Substitutions in a minibinder against a Fibrobacteraceae antidote protein

The target was an addiction module antidote protein from Fibrobacteraceae, possibly a single domain of it. Its site was a mostly helical surface where leucines lay among acidic side chains. The starting design, a 73-residue minibinder, met it mainly with helices 3 and 4. All structures and binding effects described here were computed, and none was measured.

Target sequence: MKSMKKRDAEVTDLDVADLLKTEEDVILLLEEALAANDPVLWQRCLEHAARSAGMAKIAKKAGLNRESLYKALKEDAHPRFDTVMRVLKAMGLKLVIAPCVAEKKTRYSAKRGGVKR

Starting binder sequence: MSEKEEILEFVKNSLGKEGAEEFAELVKNIKTNKDTMKVLEFLFKGIREEDDEDKKDGYRKALIMFLRYFMNQ

Each mutant was made from the running best, initially the starting design, and compared with it. All substitutions were in the binder.

The first mutant, N to A at position 72, left predicted binding essentially unchanged. This helix 4 asparagine had only grazed target R44, and alanine made no lasting contact, so there was probably little to lose. The starting design remained the running best.

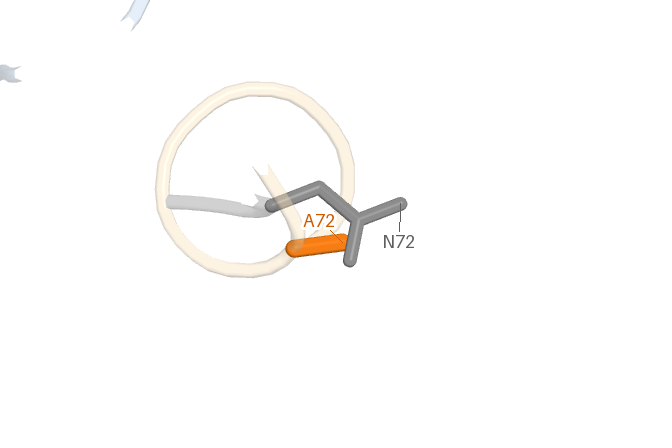
N to A at position 72, with the old side chain gray and the new one orange; target residues, blue in these close-ups, are too distant to appear. Only one of the repeated predictions is pictured each time, with dashes for its possible hydrogen bonds; the discussion ignores those that don't recur across predictions.

With I to F at position 47, computed binding went down sharply. The isoleucine, in helix 3, had rested against target L28 and E32. The mutant could not be placed reliably on the target, suggesting that a rigid aromatic ring was too bulky here, although equally hydrophobic in character.

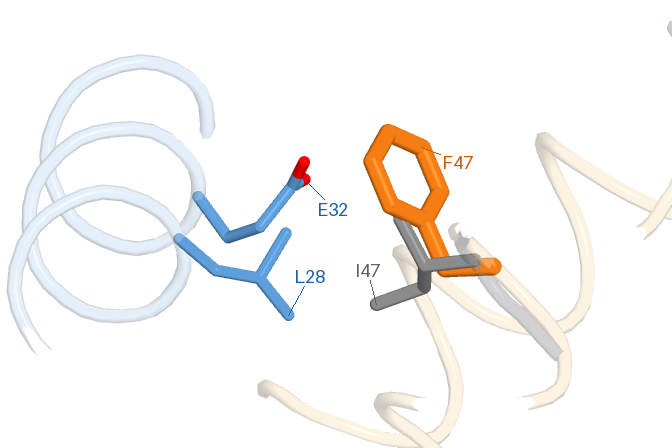
I to F at position 47, overlaid on the earlier pose beside target L28 and E32.

L to S at position 67 made a poorer predicted binder. The helix 4 leucine had packed against target L29, and the mutant's binding mode was uncertain. A small, polar serine would presumably leave that nonpolar partner poorly covered.

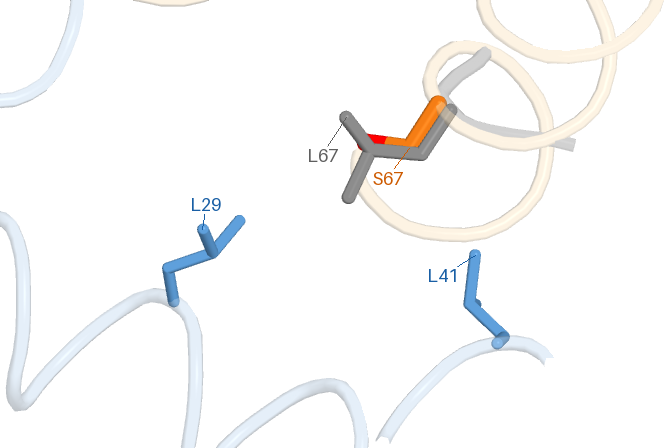
L to S at position 67, overlaid on the earlier pose beside target L29 and L41.

R to Y at position 60 was predicted to be very damaging. From helix 4, the arginine had both lain against target E32 and formed a salt bridge with it. No dependable pose emerged for tyrosine, which lacks the charge and flexibility that probably suited this glutamate.

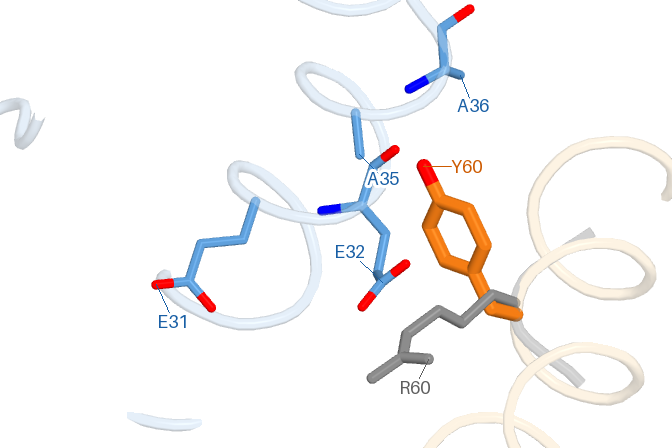
R to Y at position 60, overlaid on the earlier pose near target E31, E32, A35 and A36.

M to R at position 71 was expected to reduce affinity. Near the end of helix 4, methionine had nestled among target V16, R44, C45 and H48, with a backbone hydrogen bond to R44. The mutant's placement was uncertain, but adding a positive charge to a partly nonpolar patch beside R44 was a plausible cost.

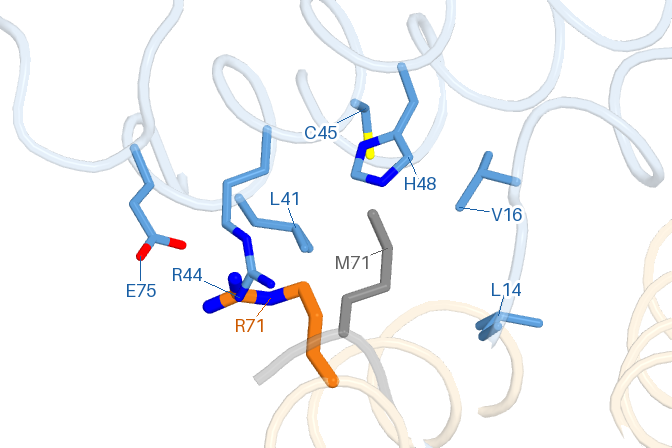
M to R at position 71, overlaid on the earlier pose with target residues including V16, R44, C45 and H48.

Y to L at position 69 was predicted to be tolerated, with no clear gain. Neither side chain at this helix 4 position engaged the target steadily, and tyrosine was kept.

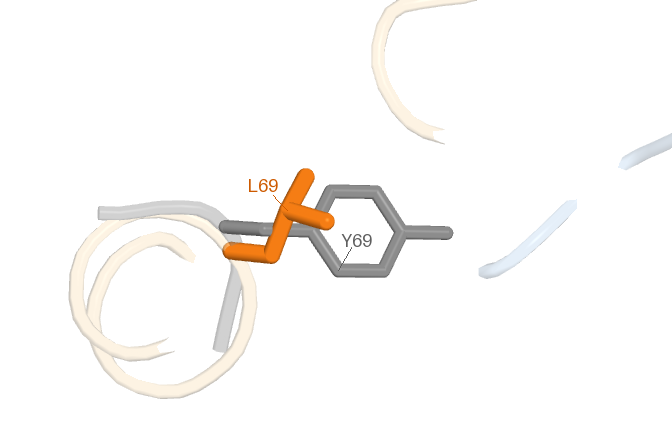
Y to L at position 69, with no target residue near enough to draw.

The next mutant combined M to I at position 37, L to P at position 67 and M to Q at position 71, and predicted binding was greatly reduced. The original residues had touched target D18, L29 and the patch around R44, respectively, and the mutant found no convincing pose. Proline may have disrupted helix 4, but the substitutions could not be judged separately.

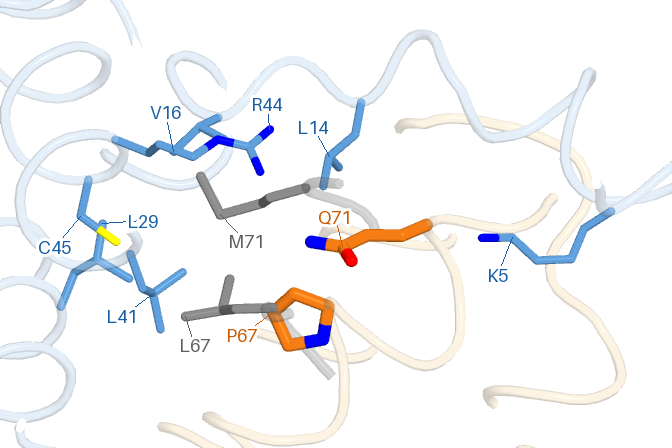
L to P at position 67 and M to Q at position 71, overlaid on the earlier pose with target residues including L29, R44 and C45.

For M to R at position 37, computed binding stayed about level. The helix 3 methionine had leaned on target D18, whereas arginine lay against L19 and brought its charge close to the like charge of target K21. Binder I30 also lost touch with target V11. The gains and losses may have cancelled, and methionine stayed.

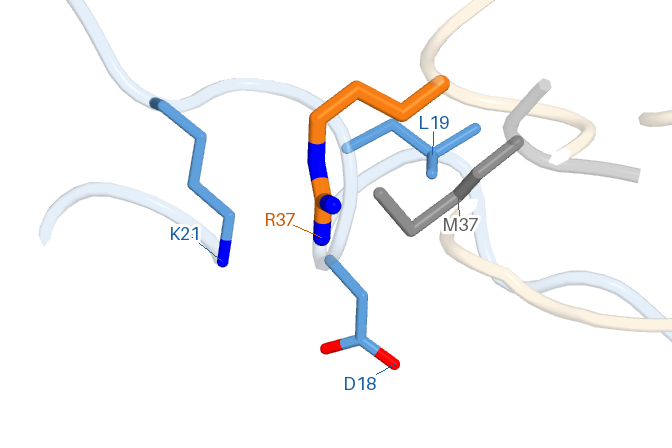
M to R at position 37, with target D18, L19 and K21.

N to Q at position 72 made no real difference to predicted binding. The faint contact with target R44 disappeared, as did that between binder I30 and target V11, so neither seemed important. The starting design was still the running best.

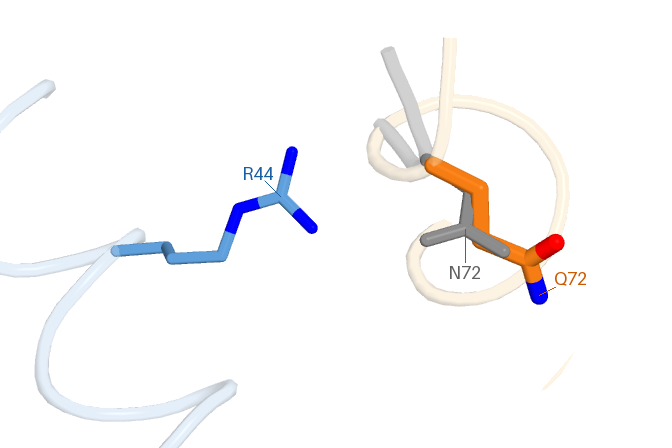
N to Q at position 72, with target R44.

L to R at position 67 gave a much poorer predicted binder. The mutant had no well-defined pose to replace the one in which leucine met target L29. Together with the serine result, this suggested a need for a nonpolar side chain, with a buried charge especially costly.

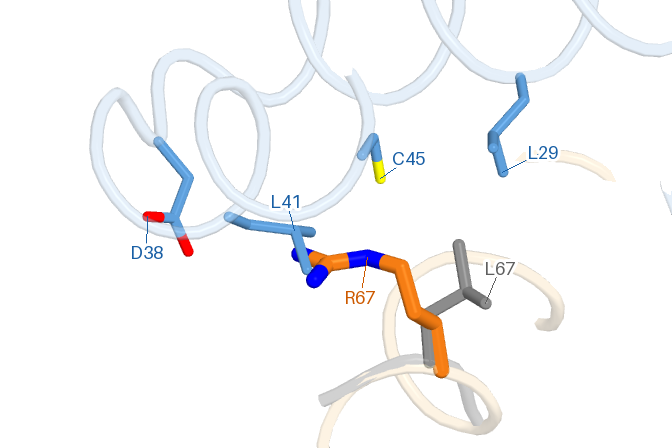
L to R at position 67, overlaid on the earlier pose near target L29, D38, L41 and C45.

With E to Q at position 41, computed binding went up. The helix 3 glutamate had formed a salt bridge with target K21, while glutamine hydrogen-bonded to target D25. Binder R48 also gained packing against target E24. An amide can donate a hydrogen bond to an aspartate that a glutamate would repel, which probably outweighed the lost bridge. This mutant became the running best.

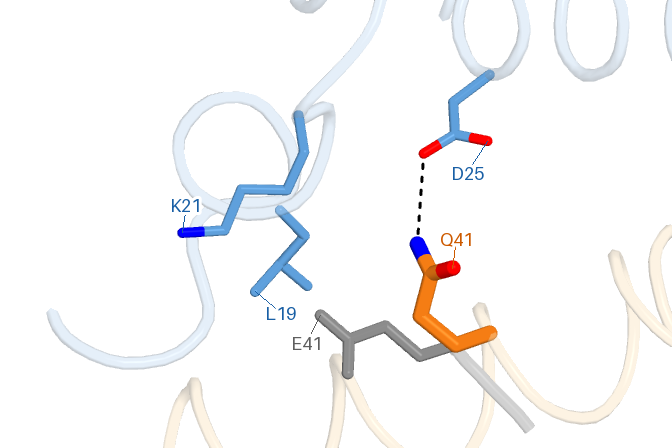
E to Q at position 41, with target L19, K21 and D25.

M to A at position 37 was expected to enhance affinity. In the running best, methionine now touched target L19, and alanine preserved that contact. Binder N33, K34 and F44 gained packing against target D15, D18 and L20, respectively, while binder N72 lost a hydrogen bond to target R44. The smaller side chain may have let helix 3 settle closer. Alanine was carried forward alongside Q41.

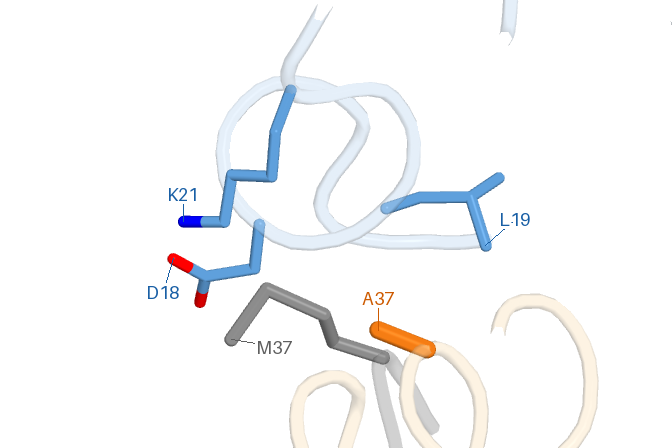
M to A at position 37, with target D18, L19 and K21.

A to P at position 37, F to L at position 44 and L to H at position 67 were together predicted to be very damaging. Alanine had met target L19, the helix 3 phenylalanine had spanned L20, D25, L28 and L29, and leucine had also covered L29. The mutant's pose was unreliable. A distorted helix, a missing ring or added polarity could each have contributed.

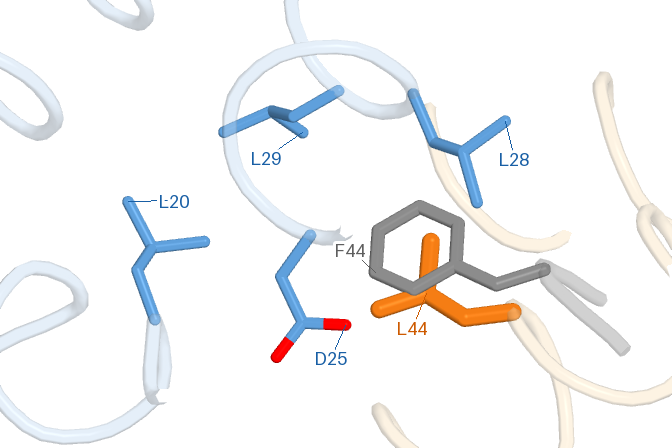
F to L at position 44, with target L20, D25, L28 and L29.

After F to Y at position 44, L to E at position 63 and I to L at position 64, computed binding went down steeply. In helix 4, binder L63 had lain against target E32, and I64 against E32, A36 and L41. No trustworthy pose was found. Glutamate beside E32 would be repulsive, though a hydroxyl in the leucine patch under position 44, or the altered branching at 64, might also have mattered.

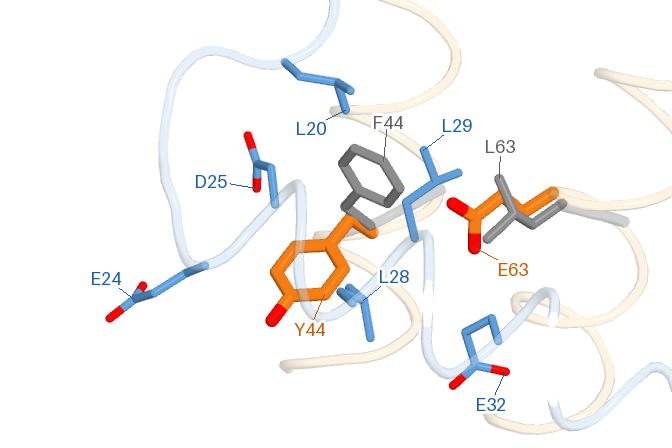
F to Y at position 44 and L to E at position 63, overlaid on the earlier pose with target residues including L20, L28, L29 and E32.

With N to Q at position 33, R to W at position 60 and L to R at position 63, predicted binding was strongly reduced. The helix 3 asparagine had touched target D15, and the other two residues had met E32. The mutant's placement was unresolved. Losing the R60 salt bridge would fit the earlier tyrosine result, but its share of the effect was not isolated.

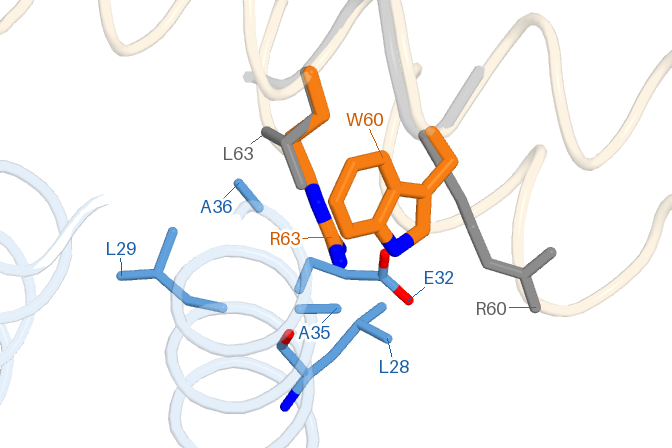
R to W at position 60 and L to R at position 63, overlaid on the earlier pose with target residues including L28, L29 and E32.

E to Q at position 3, R to Y at position 68 and M to F at position 71 together produced a better predicted binder. Position 3, in helix 1, had no steady contact before or after. In helix 4, tyrosine replaced arginine's salt bridge to target D38 with a hydrogen bond and packing, and kept the contact with L41. Methionine had by then been packing only against target R44, whereas phenylalanine reached L41, R44, C45 and H48. Binder L67 gained target C45, and I64 lost E32. The rings plausibly covered this surface more fully, though no substitution could be credited alone. All three entered the running best.

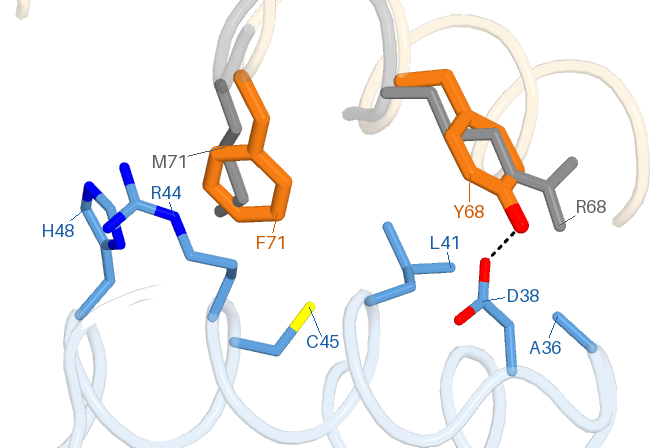
R to Y at position 68 and M to F at position 71, with target A36, D38, L41, R44, C45 and H48.

F to L at position 42 was expected to reduce affinity greatly. Neither residue at this helix 3 position held a contact with the target, so the interface did not explain the result. The ring may have supported the binder's own fold, and it was retained.

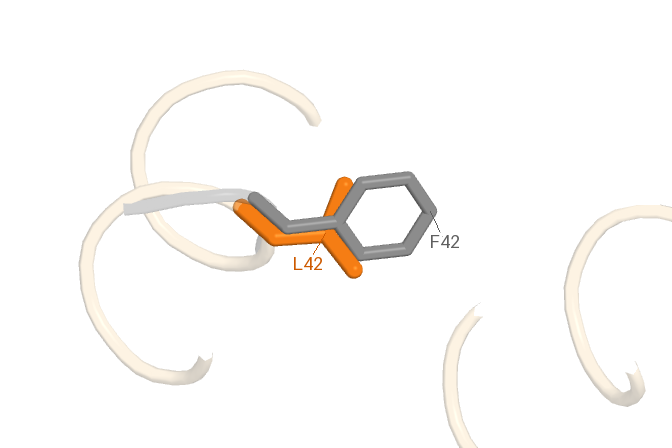
F to L at position 42, with no target residue within drawing range.

For E to Q at position 6, predicted binding was about the same. This helix 1 position stayed clear of the target in both forms, and the running best stood.

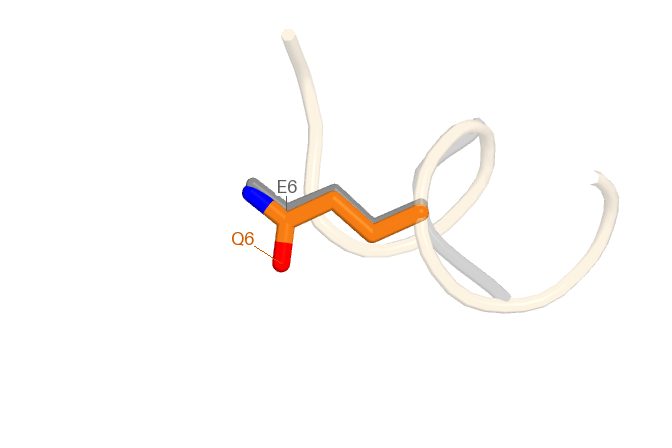
E to Q at position 6, with no target residue close enough to show.

The best design overall carried Q3, A37, Q41, Y68 and F71. It was a far better predicted binder than the starting design, and its interface was modelled with confidence.

Final binder sequence: MSQKEEILEFVKNSLGKEGAEEFAELVKNIKTNKDTAKVLQFLFKGIREEDDEDKKDGYRKALIMFLYYFFNQ

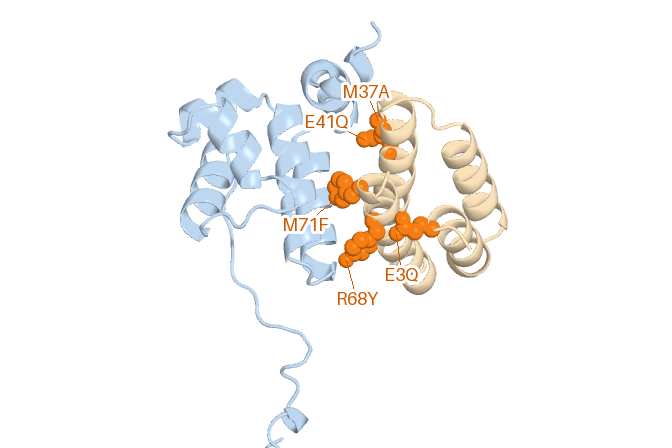
The final complex, with the target pale blue, the binder pale orange and side chains that differ from the start as orange spheres.

The predictions favored a hydrophobic center, with binder F44, I47 and L67 covering target L20, L28 and L29, and T36, L40, F70 and a small residue at 37 meeting L19. Toward the end of helix 4, they favored I64 with the aromatic pair Y68 and F71, tested only in combination, over the surface from target A36 to H48. The target's acids were best served by positive or neutral hydrogen-bond donors: R60 for E32, Q41 and R48 for D25, and Y68 for D38. The models argued against aromatic rings at 47 or 60, serine or arginine at 67, arginine at 71, an acid at 41 and leucine in place of F42. Helical prolines and charges at 63 also looked unfavorable, though only in combined mutants, while positions 6, 69 and 72 tolerated the substitutions tried.